The target was a DUF3572 domain-containing protein from unclassified Rhodobacterales, possibly a single domain of it. Its binding site was largely helical, with adjoining loops.

Target sequence: MVFDLASAEILAIKAIDWIAADNELFEIFLGSSGADLNDVKAGAKDNMFLGSVLDFILMDDDWVKAFCESKSFEFNEPFLARQFLPGGDLPNWT

Starting antibody Fv: VH: QVQLQQSGAELVRPGTSVKISCKASGYTFNALEIGWVKQRPGHGLEWIGDIFSLLDITNYNEKFKGKATLTADTSSSTAYMQLSSLTSEDSAVYFCATNYKGNDYWGQGTTLTVSS VL: DIQMTQSSSSFSVSLGDRTTITCKASEDIGSAYAWFQQKPGNAPRLLISGLSGLQTGVPSRFSGSGSGKDYTLSITSLQTEDVATYYCQQRRSDPWTFGGGTKLEIK

Here is the predicted structure of the unmutated complex.
């Protein structure tokens, strides 16, 4: 369940795993982001990068649905997680 | 077809450690999330934790912190679980599992017997 | 932790009958539930997820329902291959927890 920055980070890390597990989707992600595999590994600890991963998934409702079903998230949680990460709309108050 | 193959049964003494392997096959994975489950008669199923093989990130059930250590080798598509300071309470069948493209895949189970 | 309670540990059912297995969560888990089937000597098999529904290869005689704290697995027209232990699971919050199991037997 996404309710703070830490839970949003976990969701985004699972999103990286979900993308990378699908060879075709991973190629699309790498091509669109300009990242290589080492950039992805380093980016997992970078909240700006985690935000961009969610931006990628949020472009396609079918991807959001498939990701949520695979990783056991409610369908609104990727949107909520994006807002906690840098560049999102939610206040960053703790 | 994705398959998870676990290492064989273990018979060990209390106070020792054991390492159980879980090898994923069926195609080449860039990444794999592997979860681990403990099953004892009369105690049902317990989720131990997850590892994300590409990122080498772990998430543990608090109950198993200090007991279980999860690792992975992405190049061989193999996840490992080490159980330390073994007691009779650790005697169980241990499963690894993953979800790939909406489907669950489970290893065959590894029976661990801790006996004096 | 969210506790999942299956009040019946076992019961006997006639072939061809409809049966239901119930599970109660200690707090609201919404759609974040799953049902597993396990036969002796085998790993658990995911049958139903509240988010994705009936899993590939699972017969349509299996269905899951529920909301809030009360969840059911229904099996219509029970078959011999349905003899197994059934576990519910919550996926709402870590750690994911299972019910104690309900064993189905044939009369």
């Amino acid at each position: 369940m996404v309710f703070d920055l830490a839970s949003a980070e976990i969701l985004a890390i699972k999103a990286i795993d979900w993308i990378a597990a699908d060879n075709e989707l991973f190629e699309i992600f790498l091509g669109s982001s300009g990242a290589d595999l080492n950039d992805v590994k380093a980016g997992a600890k970078d909240n700006m990068f985690l935000g961009s991963v969610l931006d990628f998934i949020l472009m396609d409702d079918d991807w959001v649905k498939a990701f949520c079903e695979s990783k056991s998230f409610e369908f609104n949680e990727p949107f909520l997680a994006r807002q906690f990460l840098p560049g999102g709309d939610l206040p960053n108050w703790t | 077809q994705v398959q998870l193959q676990q290492s064989g049964a273990e018979l060990v003494r209390p106070g020792t450690s054991v390492k159980i392997s879980c090898k994923a096959s069926g195609y080449t994975f860039n990444a794999l999330e592997i979860g681990w489950v403990k099953q004892r008669p009369g105690h049902g199923l317990e989720w131990i934790g997850d590892i994300f093989s590409l990122l080498d990130i772990t998430n543990y059930n608090e109950k198993f912190k200090g007991k279980a250590t999860l690792t992975a080798d992405t190049s061989s598509s193999t996840a490992y679980m080490q159980l330390s300071s073994l007691t009779s309470e650790d005697s169980a069948v241990y499963f690894c599992a993953t979800n790939y493209k909406g489907n669950d895949y489970w290893g065959q189970g590894t029976t661990l017997t801790v006996s004096s | 932790d969210i506790q999942m309670t299956q009040s019946s540990s076992s019961f006997s059912v006639s072939l061809g009958d409809r049966t239901t297995i119930t599970c109660k969560a200690s707090e609201d888990i919404g759609s974040a539930y799953a049902w597993f089937q396990q036969k002796p000597g085998n790993a658990p098999r995911l049958l139903i997820s509240g988010l994705s529904g009936l899993q590939t290869g699972v017969p349509s005689r299996f269905s899951g329902s529920g909301s809030g704290k009360d969840y059911t697995l229904s099996i219509t027209s029970l078959q011999t291959e349905d003899v197994a232990t059934y576990y519910c699971q919550q996926r709402r919050s870590d750690p994911w927890t299972f019910g104690g199991g309900t064993k189905l037997e044939i009369k």

Residues were numbered sequentially along each chain, and those marked heavy or light belong to the antibody. All structures, and all gains or losses in binding, were computed rather than measured. Each candidate was compared with the parent sequence, the best design up to that point.

The first candidate changed heavy glutamate 33 to tryptophan and heavy asparagine 99 to arginine, and predicted binding was far weaker. Heavy Glu33 had formed a salt bridge with target Lys71, and heavy Asn99 a hydrogen bond with target Ser70. Both were lost as the antibody adopted another pose, with the tryptophan against target Ala21 and the arginine only grazing it. The two effects could not be separated.

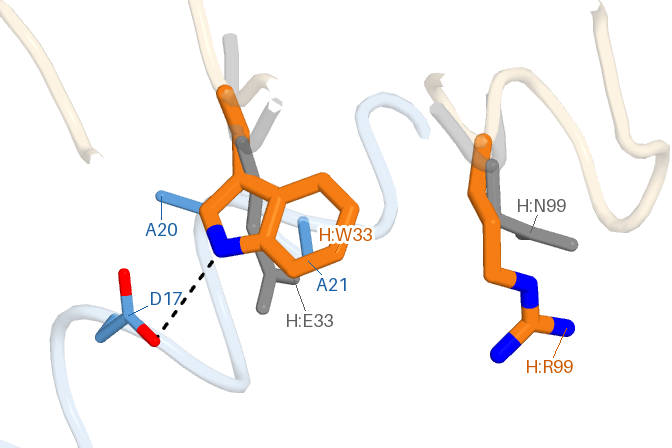
Heavy glutamate 33 to tryptophan and asparagine 99 to arginine near target Asp17, Ala20 and Ala21, with the old binder laid onto the new pose (old side chains gray, new orange, target blue). In every panel, a dashed line is a polar contact in that particular model; some don't hold up in repeat predictions, and the text doesn't count them.

Mutating heavy phenylalanine 52 to tyrosine and light arginine 92 to phenylalanine left predicted binding about the same. The tyrosine kept target Lys14 and Asp17 and reached Ile13, while light Phe92 added a backbone hydrogen bond with target Met1. Heavy Leu54 lost target Lys41. The exchange brought no net benefit, and the parent sequence was retained.

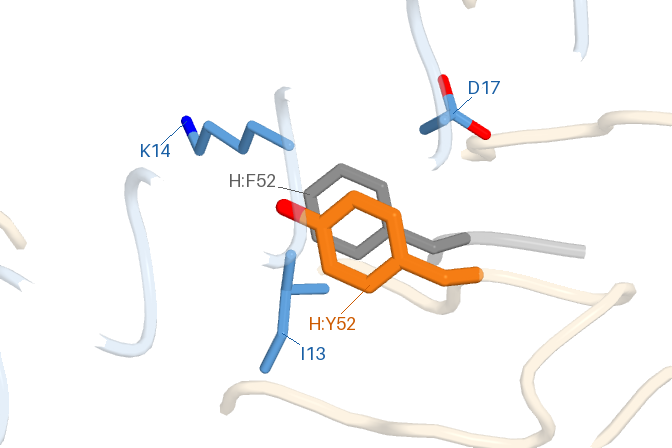
Heavy phenylalanine 52 to tyrosine, with target Ile13, Lys14 and Asp17.

Heavy alanine 31 to threonine made the antibody less likely to bind, by the model. Both residues rested on target Ala20, and light Leu51 lost contact with target Glu74. The contacts gave no clear explanation, though a branched side chain may have fitted poorly so near the helix.

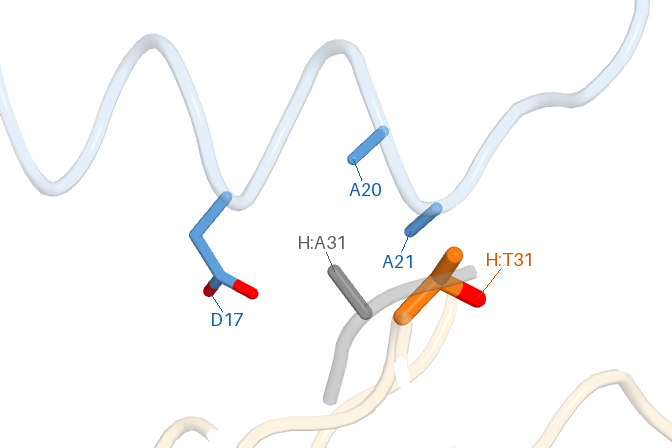
Heavy alanine 31 to threonine, with target Asp17, Ala20 and Ala21.

With light leucine 51 to asparagine, predicted binding was essentially unchanged. Leucine had touched target Ser72 and Glu74; asparagine kept Ser72 and hydrogen-bonded to the backbone of target Phe73. That bond may have offset the lost packing, which included light Trp96 against Ser72. The mutation was not kept.

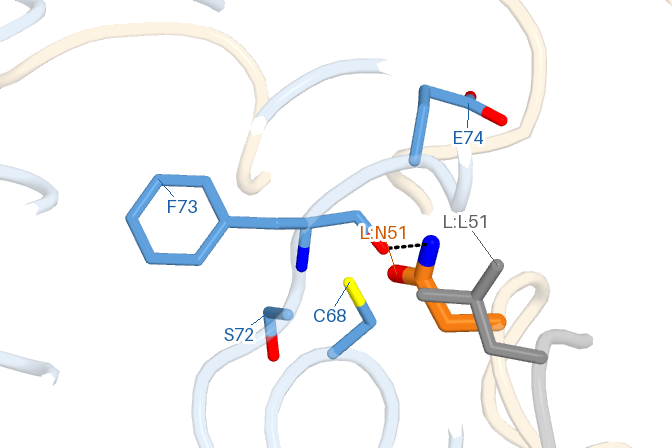
Light leucine 51 to asparagine, with target Ser72, Phe73 and Glu74.

Changing light leucine 51 to glycine weakened predicted binding. Glycine gave up target Ser72 and Glu74 and merely brushed Glu69, while heavy Leu54 lost target Lys41 and light Trp96 lost Ser72. Unlike asparagine, glycine apparently offered nothing to replace the packing.

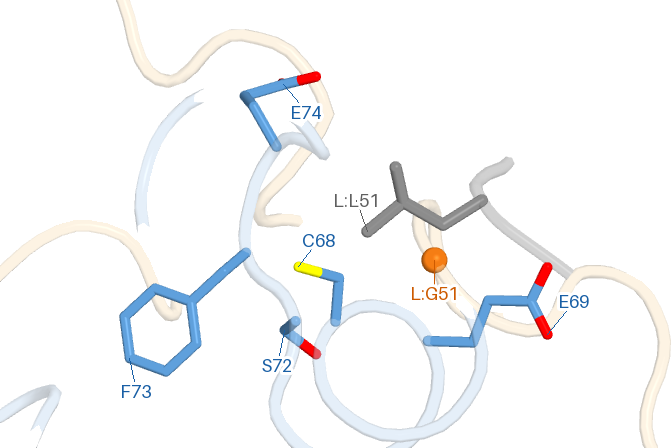
Light leucine 51 to glycine, with target Glu69, Ser72 and Glu74.

A candidate carrying heavy leucine 32 to histidine was less likely to bind, by the model. Leucine had scarcely reached target Asp17. Histidine lay against target Ala21, and the backbones of heavy His32 and Glu33 bonded to Asp17, although heavy Leu54 lost target Lys41. These mostly added contacts did not explain the decline.

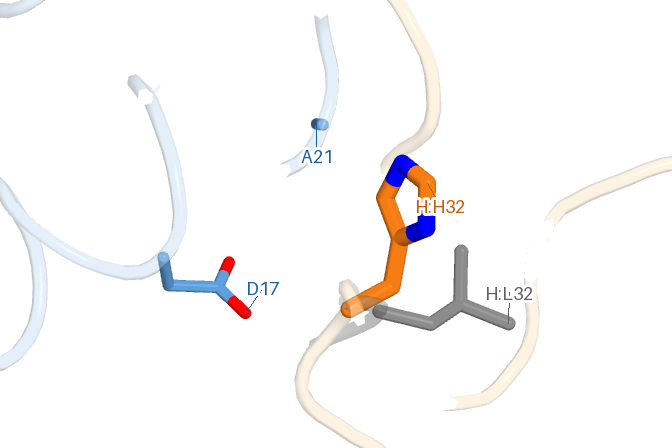
Heavy leucine 32 to histidine, with target Asp17 and Ala21.

Heavy alanine 31 to glycine, together with heavy serine 53 to alanine, gave stronger predicted binding. Packing against target Ala20 gave way to a hydrogen bond between its backbone and that of heavy Gly31, and the heavy Leu32 backbone bonded to target Asp17. Removing the methyl group plausibly let the loop approach the helix. Heavy position 53 had no consistent target contact before or after, but an indirect contribution could not be excluded. Although heavy Leu54 lost target Lys41, this candidate became the parent sequence.

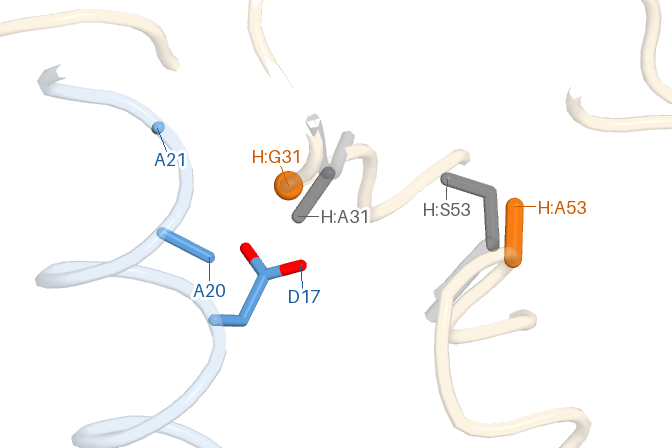
Heavy alanine 31 to glycine and serine 53 to alanine, with target Asp17, Ala20 and Ala21.

On that background, heavy phenylalanine 52 to lysine weakened predicted binding. The ring had covered target Ile13, Lys14 and Asp17, whereas lysine lost Lys14, perhaps through charge repulsion. The parent sequence's salt bridge from heavy Glu33 to Lys14 and bond from heavy Leu32 to Asp17 also disappeared. New light chain contacts with target Ser72 and Glu77 did not compensate.

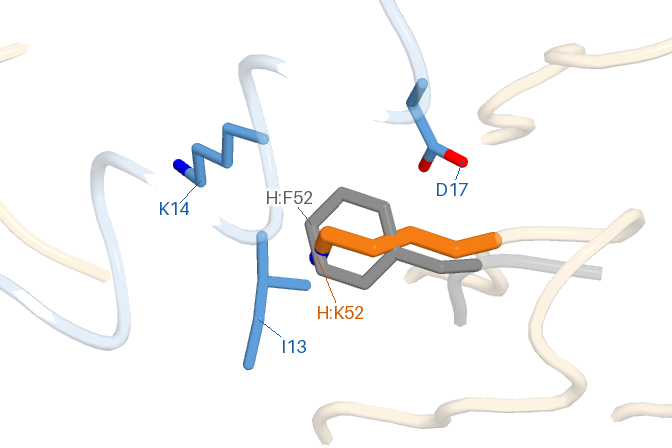
Heavy phenylalanine 52 to lysine, with target Ile13, Lys14 and Asp17.

Light arginine 91 to asparagine lowered the modelled likelihood of binding. Asparagine still touched target Ser72 but lacked arginine's hydrogen bond to it, possibly for want of reach. Light Trp96 also came away from that serine.

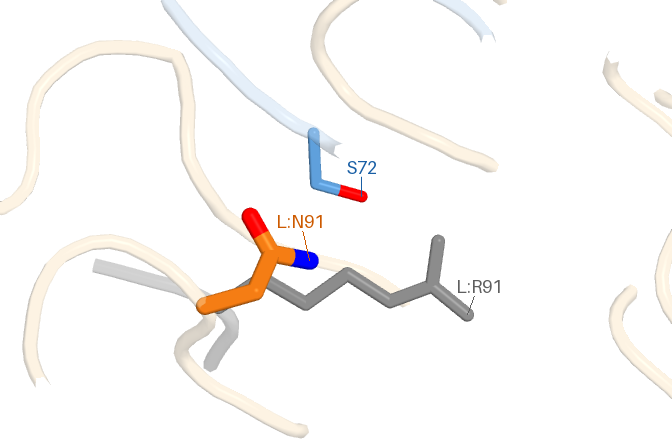
Light arginine 91 to asparagine, with target Ser72.

Mutating heavy tyrosine 100 to methionine made no appreciable difference to predicted binding. Either side chain lay against target Ala21, suggesting that this small nonpolar contact needed neither a ring nor a hydroxyl. Tyrosine was retained.

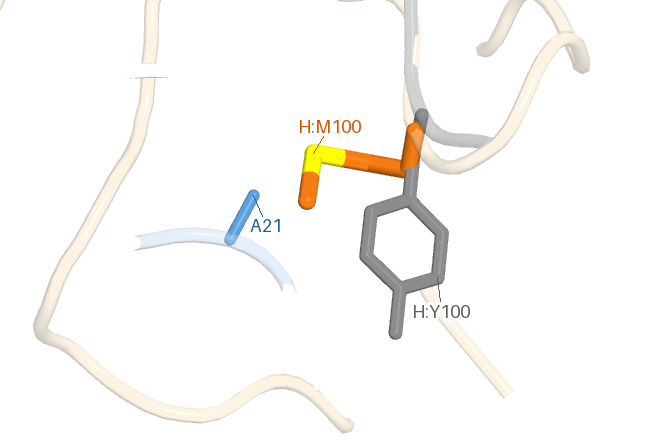
Heavy tyrosine 100 to methionine, with target Ala21.

For light arginine 91 to histidine, predicted binding was weaker. Like asparagine, histidine stayed against target Ser72 without the hydrogen bond, and light Trp96 lost its contact there. Being polar was evidently not enough to stand in for the long, flexible arginine.

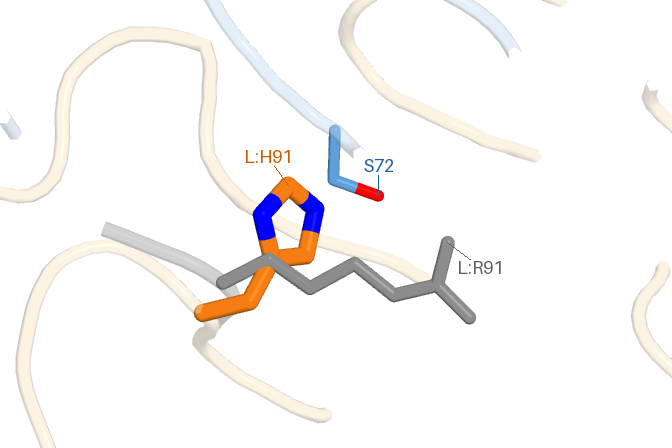
Light arginine 91 to histidine, with target Ser72.

Heavy glutamate 33 to proline left the antibody far less likely to bind, by the model. Glutamate had bridged target Lys14 and Lys71, despite the like charge of nearby Asp17. Proline touched target Ala20 instead, and the pose changed. Both candidates lacking this glutamate had shifted, suggesting that it anchored the antibody, although proline may also have distorted the backbone.

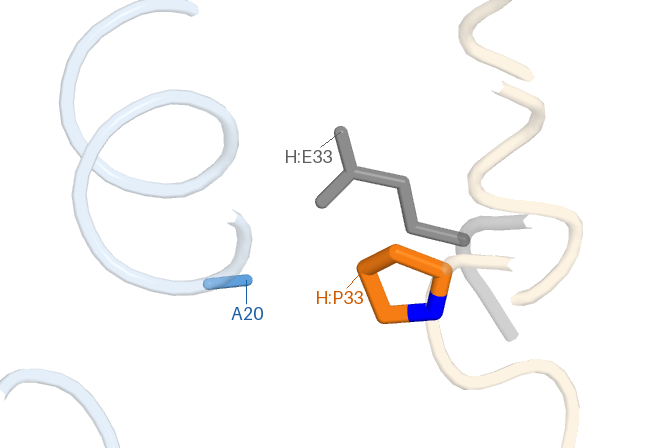
Heavy glutamate 33 to proline near target Ala20, with the old binder laid onto the new pose.

Changing light arginine 91 to tyrosine made predicted binding far weaker. Tyrosine touched target Ser72, but the hydrogen bond and the light Trp96 contact were again absent. The contacts did not explain why it fared worse than asparagine or histidine; its bulky ring may have been harder to accommodate.

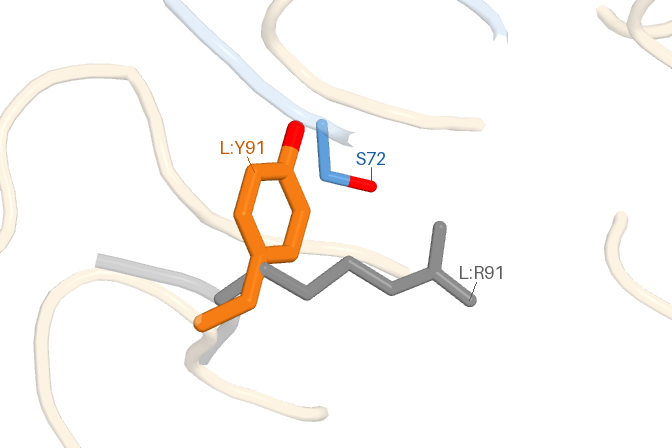
Light arginine 91 to tyrosine, with target Ser72.

The next candidate combined heavy threonine 28 to asparagine with light serine 52 to glutamate, and its predicted binding was much weaker. Threonine had bonded to target Asn23 through its backbone; asparagine bonded to Asn23 and the backbone of target Ala21. However, the backbone bonds from heavy Gly31 and Leu32 were lost, as was light Trp96 packing. Light Glu52 lay against target Glu69, as serine had, bringing like charges together. Loop displacement, repulsion or both could have been responsible.

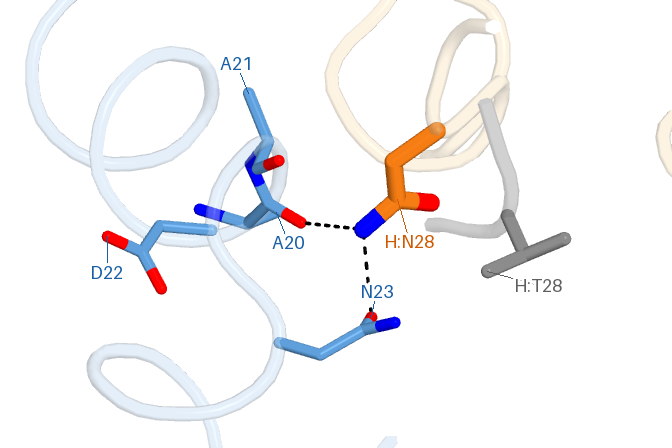
Heavy threonine 28 to asparagine, with target Ala20, Ala21, Asp22 and Asn23.

Light alanine 32 to leucine made the antibody more likely to bind, by the model. Alanine had made no lasting contact, whereas leucine reached target Ser72, Phe73 and Glu74, probably filling empty space beside that loop. Light Leu51 gained target Glu69 and Phe75, and light Arg92 exchanged a backbone bond with target Met1 for a salt bridge with target Glu77. The mutation was carried forward.

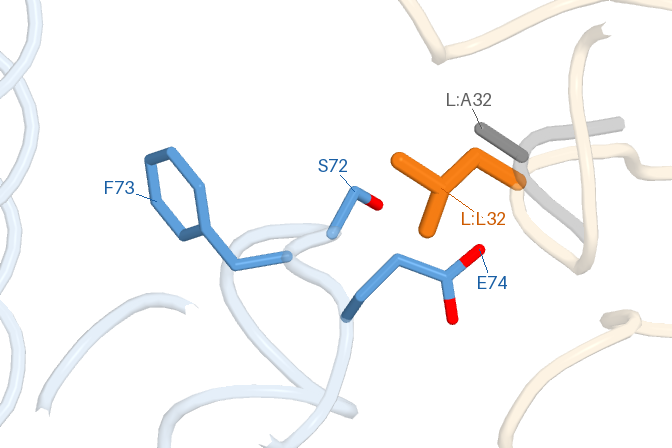
Light alanine 32 to leucine, with target Ser72, Phe73 and Glu74.

With heavy phenylalanine 52 to isoleucine, predicted binding was stronger than for the updated parent sequence. Isoleucine kept target Lys14 and Asp17 but gave up Ile13, while heavy Leu54 and Leu55 both gained contact with target Lys41. A smaller side chain that remained nonpolar may have let the loop settle more closely. This mutation was also kept.

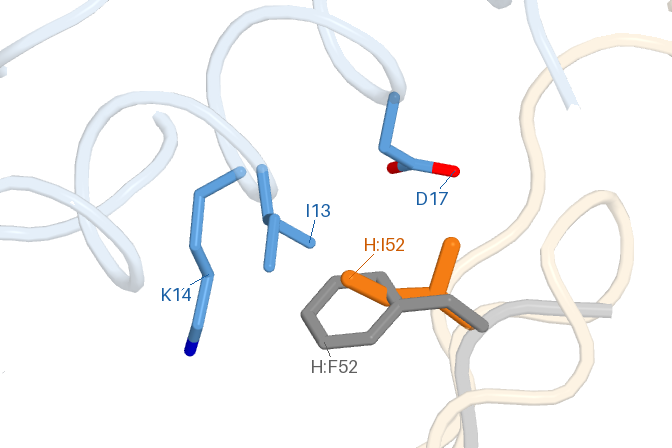
Heavy phenylalanine 52 to isoleucine, with target Ile13, Lys14 and Asp17.

That candidate was the best overall, differing from the start by heavy Gly31, Ile52 and Ala53 and light Leu32. Its predicted binding was far stronger than that of the starting antibody, and its interface was modelled with confidence.

Final sequence: VH: QVQLQQSGAELVRPGTSVKISCKASGYTFNGLEIGWVKQRPGHGLEWIGDIIALLDITNYNEKFKGKATLTADTSSSTAYMQLSSLTSEDSAVYFCATNYKGNDYWGQGTTLTVSS VL: DIQMTQSSSSFSVSLGDRTTITCKASEDIGSLYAWFQQKPGNAPRLLISGLSGLQTGVPSRFSGSGSGKDYTLSITSLQTEDVATYYCQQRRSDPWTFGGGTKLEIK

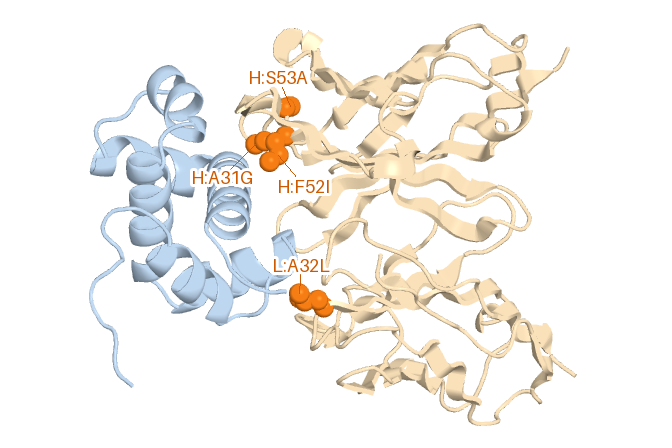
The final complex, with the target pale blue, the antibody pale orange and side chains that differ from the start as orange spheres.

In the heavy chain, the predictions favored an acidic residue at 33 bridging target Lys14 and Lys71, and backbone hydrogen bonds to target Asp17 and Ala20, obtained with glycine at 31, which was tested only alongside alanine at 53. They preferred a compact nonpolar residue at heavy 52, with heavy Leu54, Leu55 and Ile57 covering the neighboring helical surface. Heavy Asn99 supplied a hydrogen bond to target Ser70, and heavy 100 accepted tyrosine or methionine.

In the light chain, they favored enclosing the target loop from Ser72 to Phe75 with leucine at 32, a side chain able to pack or hydrogen-bond at 51, and arginine at 91. That arginine outperformed every replacement tried, although it showed only packing against Ser72 in the final model. The predictions argued against replacing heavy Glu33 or light Arg91, and against threonine at heavy 31, histidine at heavy 32, lysine at heavy 52, glycine at light 51 and, less certainly, an acidic residue beside target Glu69.